Alpha-hemoglobin-stabilizing protein, here from a laurasiatherian mammal, is a chaperone for free alpha-globin. The site considered is a mostly helical surface of hydrophobic and polar side chains, and the binder is a nanobody.

Target sequence: MALIQTNKDLISKGIKEFNILLNQQVFSDPAISEEAMVTVVNDWVSFYINYYKKQLSGEQDEQDKALQEFRQELNTLSASFLDKYRNFLKSS

Starting nanobody: QLQLVESGGGLVQAGGSLRLSCTASGSIGVAGWFRQGPGKEREFVAVISWSVGVTMYVDSVKGRFTISRDNAKNTLYLQMNSLKSEDTAVYYCAAVDRPNLDSLYWGKGTRVTVSS

Modelled complex:
Amino acid sequence: MALIQTNKDLISKGIKEFNILLNQQVFSDPAISEEAMVTVVNDWVSFYINYYKKQLSGEQDEQDKALQEFRQELNTLSASFLDKYRNFLKSS
Amino acid sequence: QLQLVESGGGLVQAGGSLRLSCTASGSIGVAGWFRQGPGKEREFVAVISWSVGVTMYVDSVKGRFTISRDNAKNTLYLQMNSLKSEDTAVYYCAAVDRPNLDSLYWGKGTRVTVSS
Repeated sequence: MALIQTNKDLISKGIKEFNILLNQQVFSDPAISEEAMVTVVNDWVSFYINYYKKQLSGEQDEQDKALQEFRQELNTLSASFLDKYRNFLKSS
Repeated sequence: QLQLVESGGGLVQAGGSLRLSCTASGSIGVAGWFRQGPGKEREFVAVISWSVGVTMYVDSVKGRFTISRDNAKNTLYLQMNSLKSEDTAVYYCAAVDRPNLDSLYWGKGTRVTVSS
């Protein structure tokens, strides 16, 4: 459906943007603990989720499915980012 | 309900600088800036984790813009240097409140015009 595809296009854009932003991060301060960085990444995810949530359209079920996919994908990207940060702390 | 008030916009020549401010009425969890240029969709500019202070930027502003916060004043800043005409937009501050982390609140926006 056009509405389902529109939501899918929006979250795909958001996932791509978030991934680019995470990949551009340069780690420089090992005083920031892994636990603190988890808080940071969760804050960034919350910011992105809430931004895109208001732009979803169509029936609530379709919006909820799109949001679930979006959250799952952002969490996957976040886990990969945190692995990179963990490795940074080991080498610091 | 979190209220956000932006200030600091204006007209500036290319290469110039501006500092935007955004004061919040309540507790912030994460805050950032978006912008909407003429005929364009609103786009992400920068975000800061309020408690830890770690920042993230869209690539087009990296090295030119600096997001920061002042916890005592409950205020978000965007220092914009080396401004280009493509930076012309209405700039909106946005924040998710700490207790709920469940709603994004917006300011009314402040206009930035960069002339050549």

All structures are computed, so every effect on binding is a prediction, not a measurement. Numbering is sequential along each chain and follows no antibody scheme. Substitutions are always in the binder, each made on the best design so far, called the parent.

Design 1 puts alanine in place of Val52, which touches target Ala36, Thr39 and Val40, and tyrosine in place of Met56, which lies against target Phe18, Leu21, Gln25 and Trp44. The pair is expected to hurt badly. No reliable binding pose emerges, leaving the cause unclear.

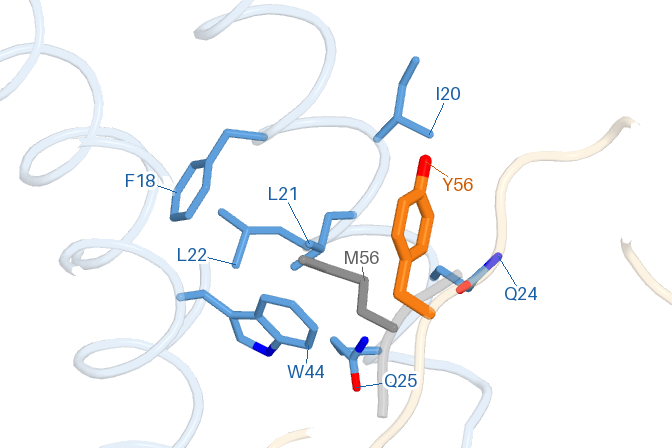
Tyrosine (orange) in place of Met56 (gray), with target residues including Phe18, Leu21 and Trp44 in blue. These views use one predicted model apiece and draw its polar contacts as dashes; the text counts only contacts that most of the models share.

Design 2 has leucine in place of Gly32, which grazes target Phe47, and phenylalanine in place of Ser51, which grazes target Thr39 and Asp43. The modelled interaction gets much weaker. Phe51 finds no steady partner. Leu32 reaches target Phe47, but binder Val30, Phe44 and Val47 lose that ring, suggesting that leucine crowds them out.

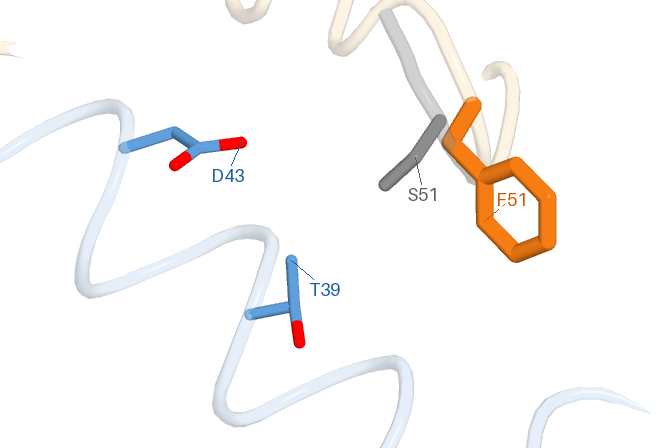
Phenylalanine in place of Ser51, with target Thr39 and Asp43.

Design 3 puts leucine in place of both Ala31 and Ala95, each in marginal contact with target Phe47. This is predicted to be strongly deleterious. Neither leucine gains a contact, and binder Phe44, Ser49 and Asp102 lose some of theirs, perhaps because the bulk shifts the loops.

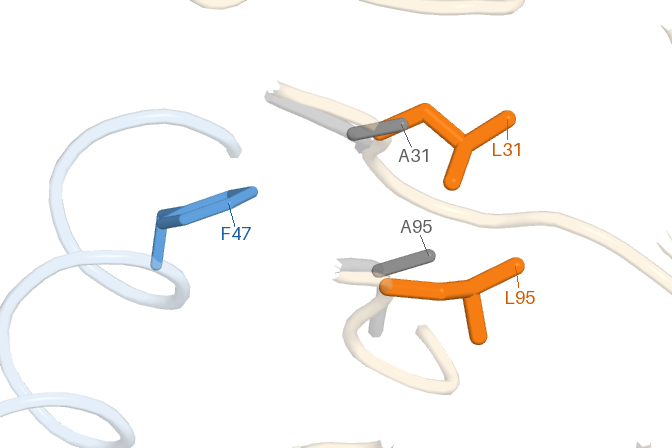
Leucines in place of Ala31 and Ala95, with target Phe47.

Design 4 has tyrosine in place of Ser103, which brushes target Asn50, and asparagine in place of Leu104, which covers target Phe47, Asn50 and Tyr51. It is predicted to destabilize the complex. Asn104 hydrogen-bonds to target Asn50 and the Phe47 backbone but leaves Tyr51, and these bonds may not repay the lost packing.

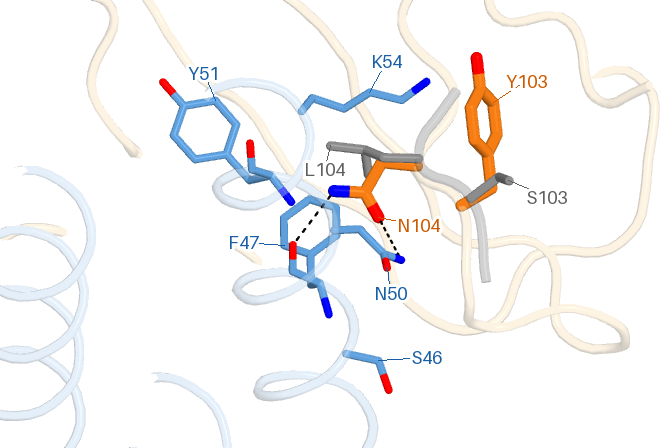
Asparagine in place of Leu104 and tyrosine in place of Ser103, with target Phe47, Asn50 and Tyr51.

Design 5 changes two neighbours of target Phe47, with proline in place of Gly32 and valine in place of Leu104. The modelled interaction weakens sharply. The shorter valine misses target Tyr51. Pro32 meets target Phe47 while binder Val30, Phe44 and Val47 lose it, as with leucine, so position 32 may have no room for a side chain.

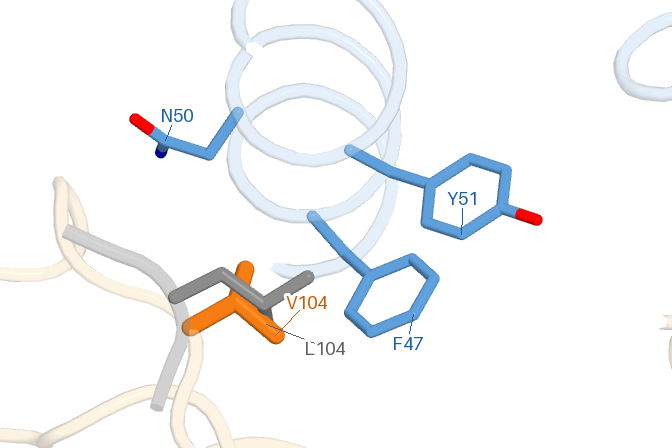
Valine in place of Leu104, with target Phe47, Asn50 and Tyr51.

Design 6 puts threonine in place of Val30, which rests on target Asp43 and Phe47, and tyrosine in place of Met56, beside target Leu21 and Trp44. This is expected to hurt greatly. Thr30 adds target Trp44 to its contacts, while Tyr56 trades target Phe18, Gln25 and Trp44 for Ile20 and Gln24. The rigid ring may fit poorly where flexible methionine sits.

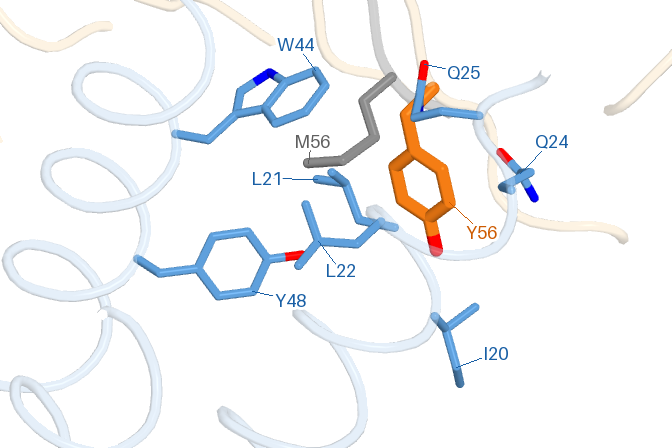
Tyrosine in place of Met56, with target Ile20, Leu21, Gln24 and Trp44.

Design 7 has methionine in place of Ser49, which touches target Val40 and hydrogen-bonds to Asp43, and aspartate in place of Leu101, whose backbone bonds to target Ser46. The pair is predicted to be highly deleterious. The binder cannot be placed with confidence, so contacts offer no explanation.

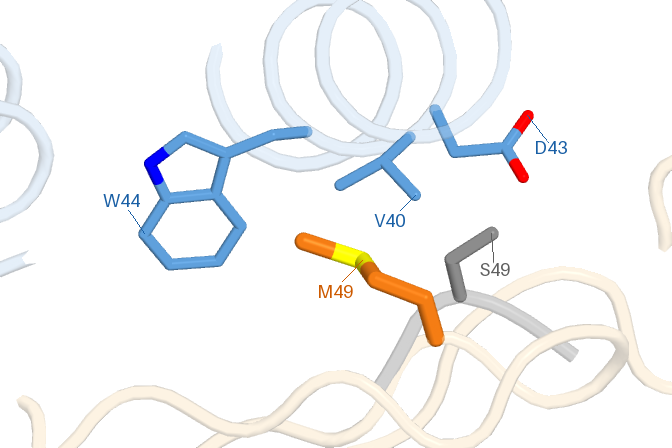
Methionine in place of Ser49, with target Val40, Asp43 and Trp44.

Design 8 puts lysine in place of Gly29 and glutamine in place of Ser51. Both old residues skim target Asp43, and the serine also skims Thr39. The pair is predicted to stabilize the complex, and this design becomes the parent. Lys29 forms a salt bridge with target Asp43, while Gln51 only grazes Thr39. Charge pairing is a plausible reason, though neither substitution is tested alone.

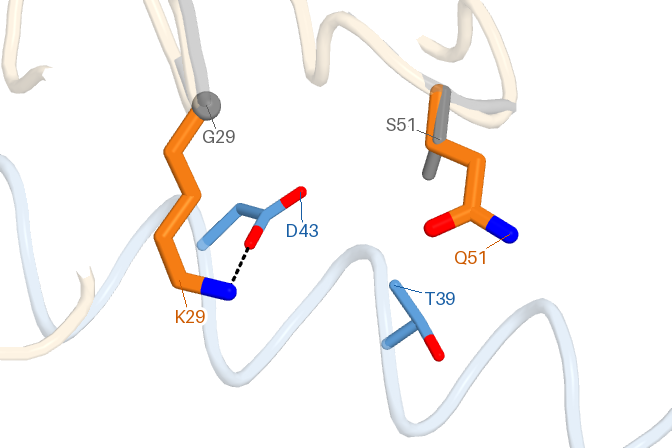
Lysine in place of Gly29 and glutamine in place of Ser51, with target Thr39 and Asp43.

Design 9 has phenylalanine in place of Val47, which sits against target Trp44 and Phe47, and arginine in place of Ser49, the partner of target Val40 and Asp43. The modelled interaction gets far weaker. No dependable pose results, possibly because these central positions lack room for large side chains.

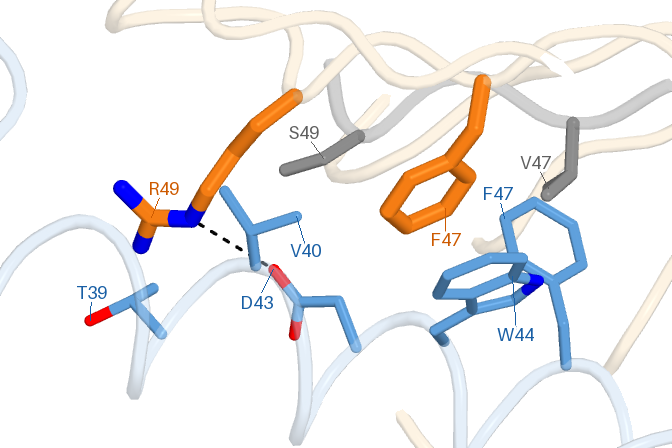
Arginine in place of Ser49 and phenylalanine in place of Val47, with target Asp43, Trp44 and Phe47.

Design 10 puts glycine in place of Ala31, at the edge of target Phe47, and isoleucine in place of Leu104, over target Phe47, Asn50 and Tyr51. This is expected to hurt substantially. Ile104 keeps those partners and adds target Lys54, while binder Thr55 loses its backbone bond to target Gln25. The contacts explain little, although glycine's flexibility or isoleucine's branching could be costly.

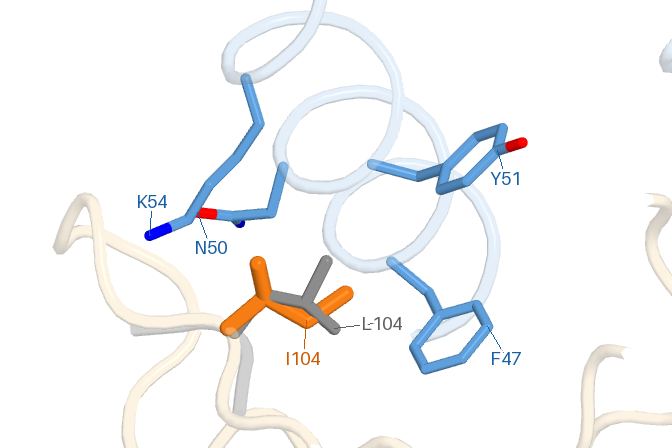
Isoleucine in place of Leu104, with target Phe47, Asn50, Tyr51 and Lys54.

Design 11 has alanine in place of Thr55, whose backbone bonds to target Gln25, and asparagine in place of Met56, which in this parent touches target Leu21 and Trp44. The pair is predicted to be beneficial and is carried forward. Ala55 loses the bond, but Asn56 retains the packing and hydrogen-bonds to target Gln25 and the Leu21 backbone, which may compensate.

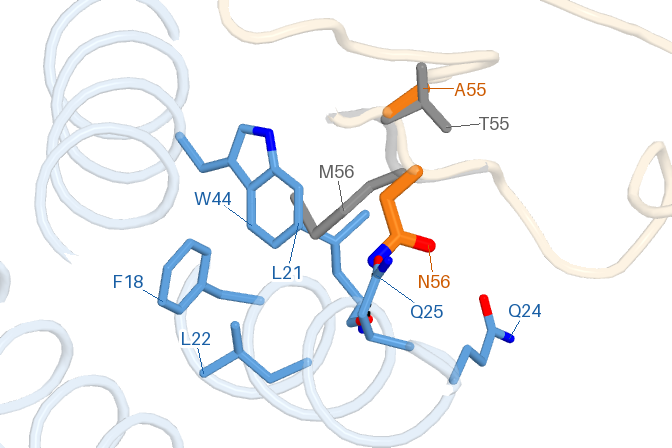
Asparagine in place of Met56 and alanine in place of Thr55, with target Leu21, Gln25 and Trp44.

Design 12 puts glycine in place of Lys29, which pairs with target Asp43, and tyrosine in place of Asn56, which bonds to target Leu21 and Gln25. This is predicted to destabilize the complex severely. The lysine's salt bridge and the asparagine's hydrogen bonds vanish, and a bridge from binder Arg98 to target Asp43 apparently cannot make up for them.

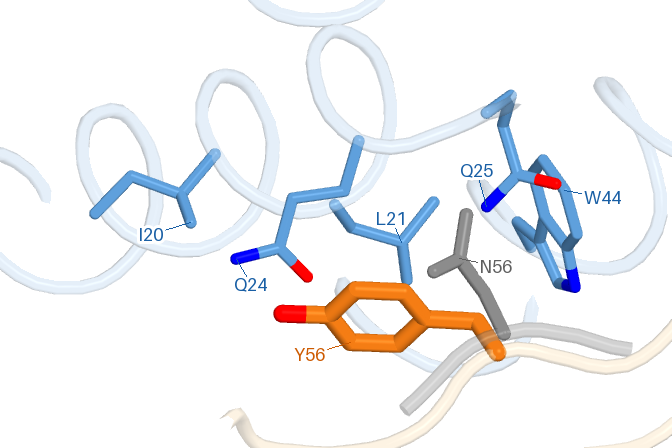
Tyrosine in place of Asn56, with target Leu21, Gln24 and Gln25.

Design 13 combines tyrosine in place of the same hydrogen-bonding Asn56 with aspartate in place of Asn100, which has no lasting target contact. The modelled interaction gets much weaker. Asp100 also lacks a partner, while Tyr56 touches target Leu21 and Trp44 without hydrogen bonds, making the tyrosine the likelier cause.

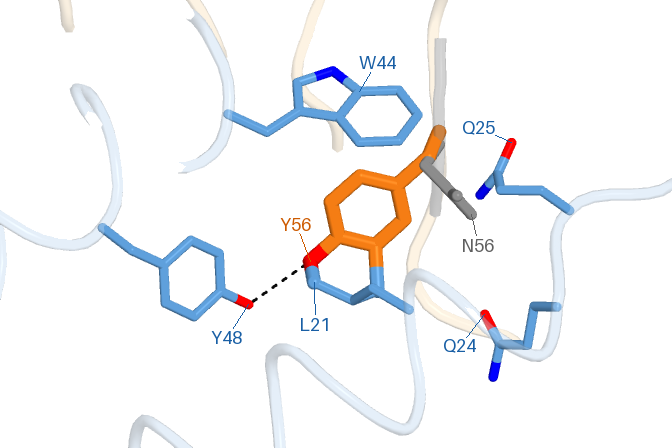
Tyrosine in place of Asn56, with target Leu21, Trp44 and Tyr48.

Design 14 has serine in place of Gln51, which grazes target Thr39, and again tyrosine in place of Asn56. It is predicted to be strongly deleterious. Ser51 remains peripheral, and Tyr56 meets target Leu21, Gln25 and Trp44 without hydrogen-bonding. Since methionine needs no such bonds, the ring's size or shape is probably the trouble.

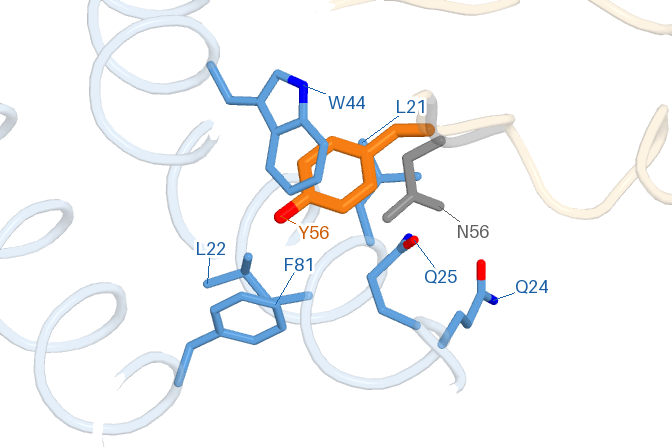
Tyrosine in place of Asn56, with target Leu21, Gln25 and Trp44.

Design 15 puts aspartate in place of Val52, against target Ala36, Thr39 and Val40, and threonine in place of Val54, against target Val40 and Trp44. The pair is expected to hurt badly. There is no trustworthy pose to inspect, but polar groups likely suit this largely hydrophobic patch poorly.

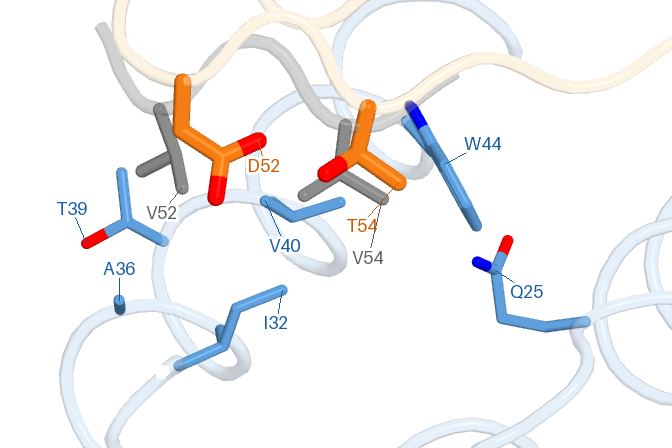
Threonine in place of Val54 and aspartate in place of Val52, with target Ala36, Val40 and Trp44.

Design 16 has phenylalanine in place of Val30, which contacts target Asp43 and Phe47, and tyrosine in place of Ala55, which brushes target Gln25 and Trp44. This is predicted to destabilize the complex greatly. The pose is uncertain, and either ring could be too bulky.

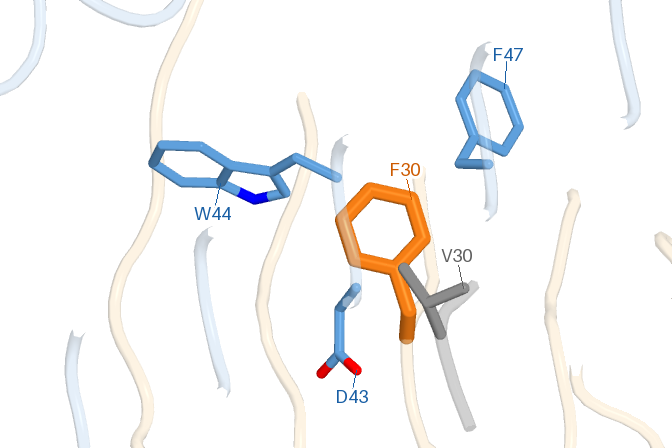
Phenylalanine in place of Val30, with target Asp43, Trp44 and Phe47.

Design 17 puts methionine in place of Asn56, which bonds to target Leu21 and Gln25, and tyrosine in place of Pro99, which has no steady target partner. The pair is expected to help, and both are kept. Met56 gives up the hydrogen bonds but packs against target Phe18, Leu21 and Trp44. Binder Phe44 gains target Tyr48, and binder Val54 gains a backbone bond to target Trp44. Fuller hydrophobic packing may be responsible, though Tyr99, itself without a lasting contact, could act through loop shape.

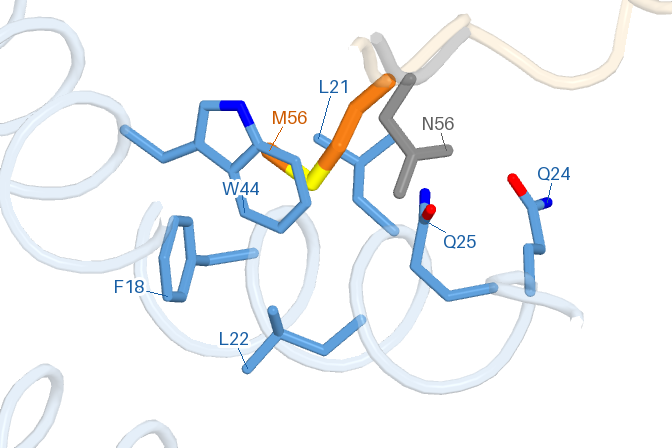
Methionine in place of Asn56, with target Phe18, Leu21 and Trp44.

Design 17 is the best overall, with a confidently modelled interface and a predicted interaction far stronger than the starting nanobody's. It differs from the start by Lys29, Gln51, Ala55 and Tyr99.

Final sequence: QLQLVESGGGLVQAGGSLRLSCTASGSIKVAGWFRQGPGKEREFVAVISWQVGVAMYVDSVKGRFTISRDNAKNTLYLQMNSLKSEDTAVYYCAAVDRYNLDSLYWGKGTRVTVSS

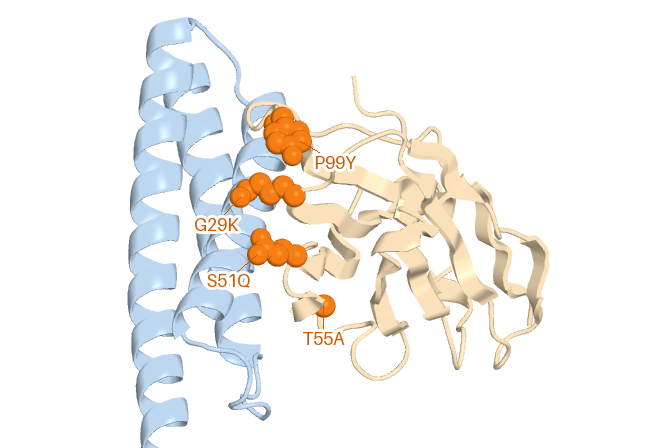
The final complex, with the target pale blue, the binder pale orange and side chains that differ from the start as orange spheres.

The predictions favor hydrophobic cover for target Trp44, Phe47 and Tyr51, supplied by binder Val30, Phe34, Phe44, Val47, Leu104 and Trp106, with binder Val52 and Val54 around target Val40. At target Asp43 they favor a small hydrogen-bonding serine at binder position 49 and a positive lysine at 29. Binder position 56 accommodates methionine for packing or asparagine for hydrogen bonds, whereas every design with tyrosine there fares far worse. The predictions also argue against extra bulk at binder positions 30 to 32, 47 and 49, polar residues at 52 and 54, and replacing Leu104. Because the substitutions come in pairs, each preference at a single position remains an inference.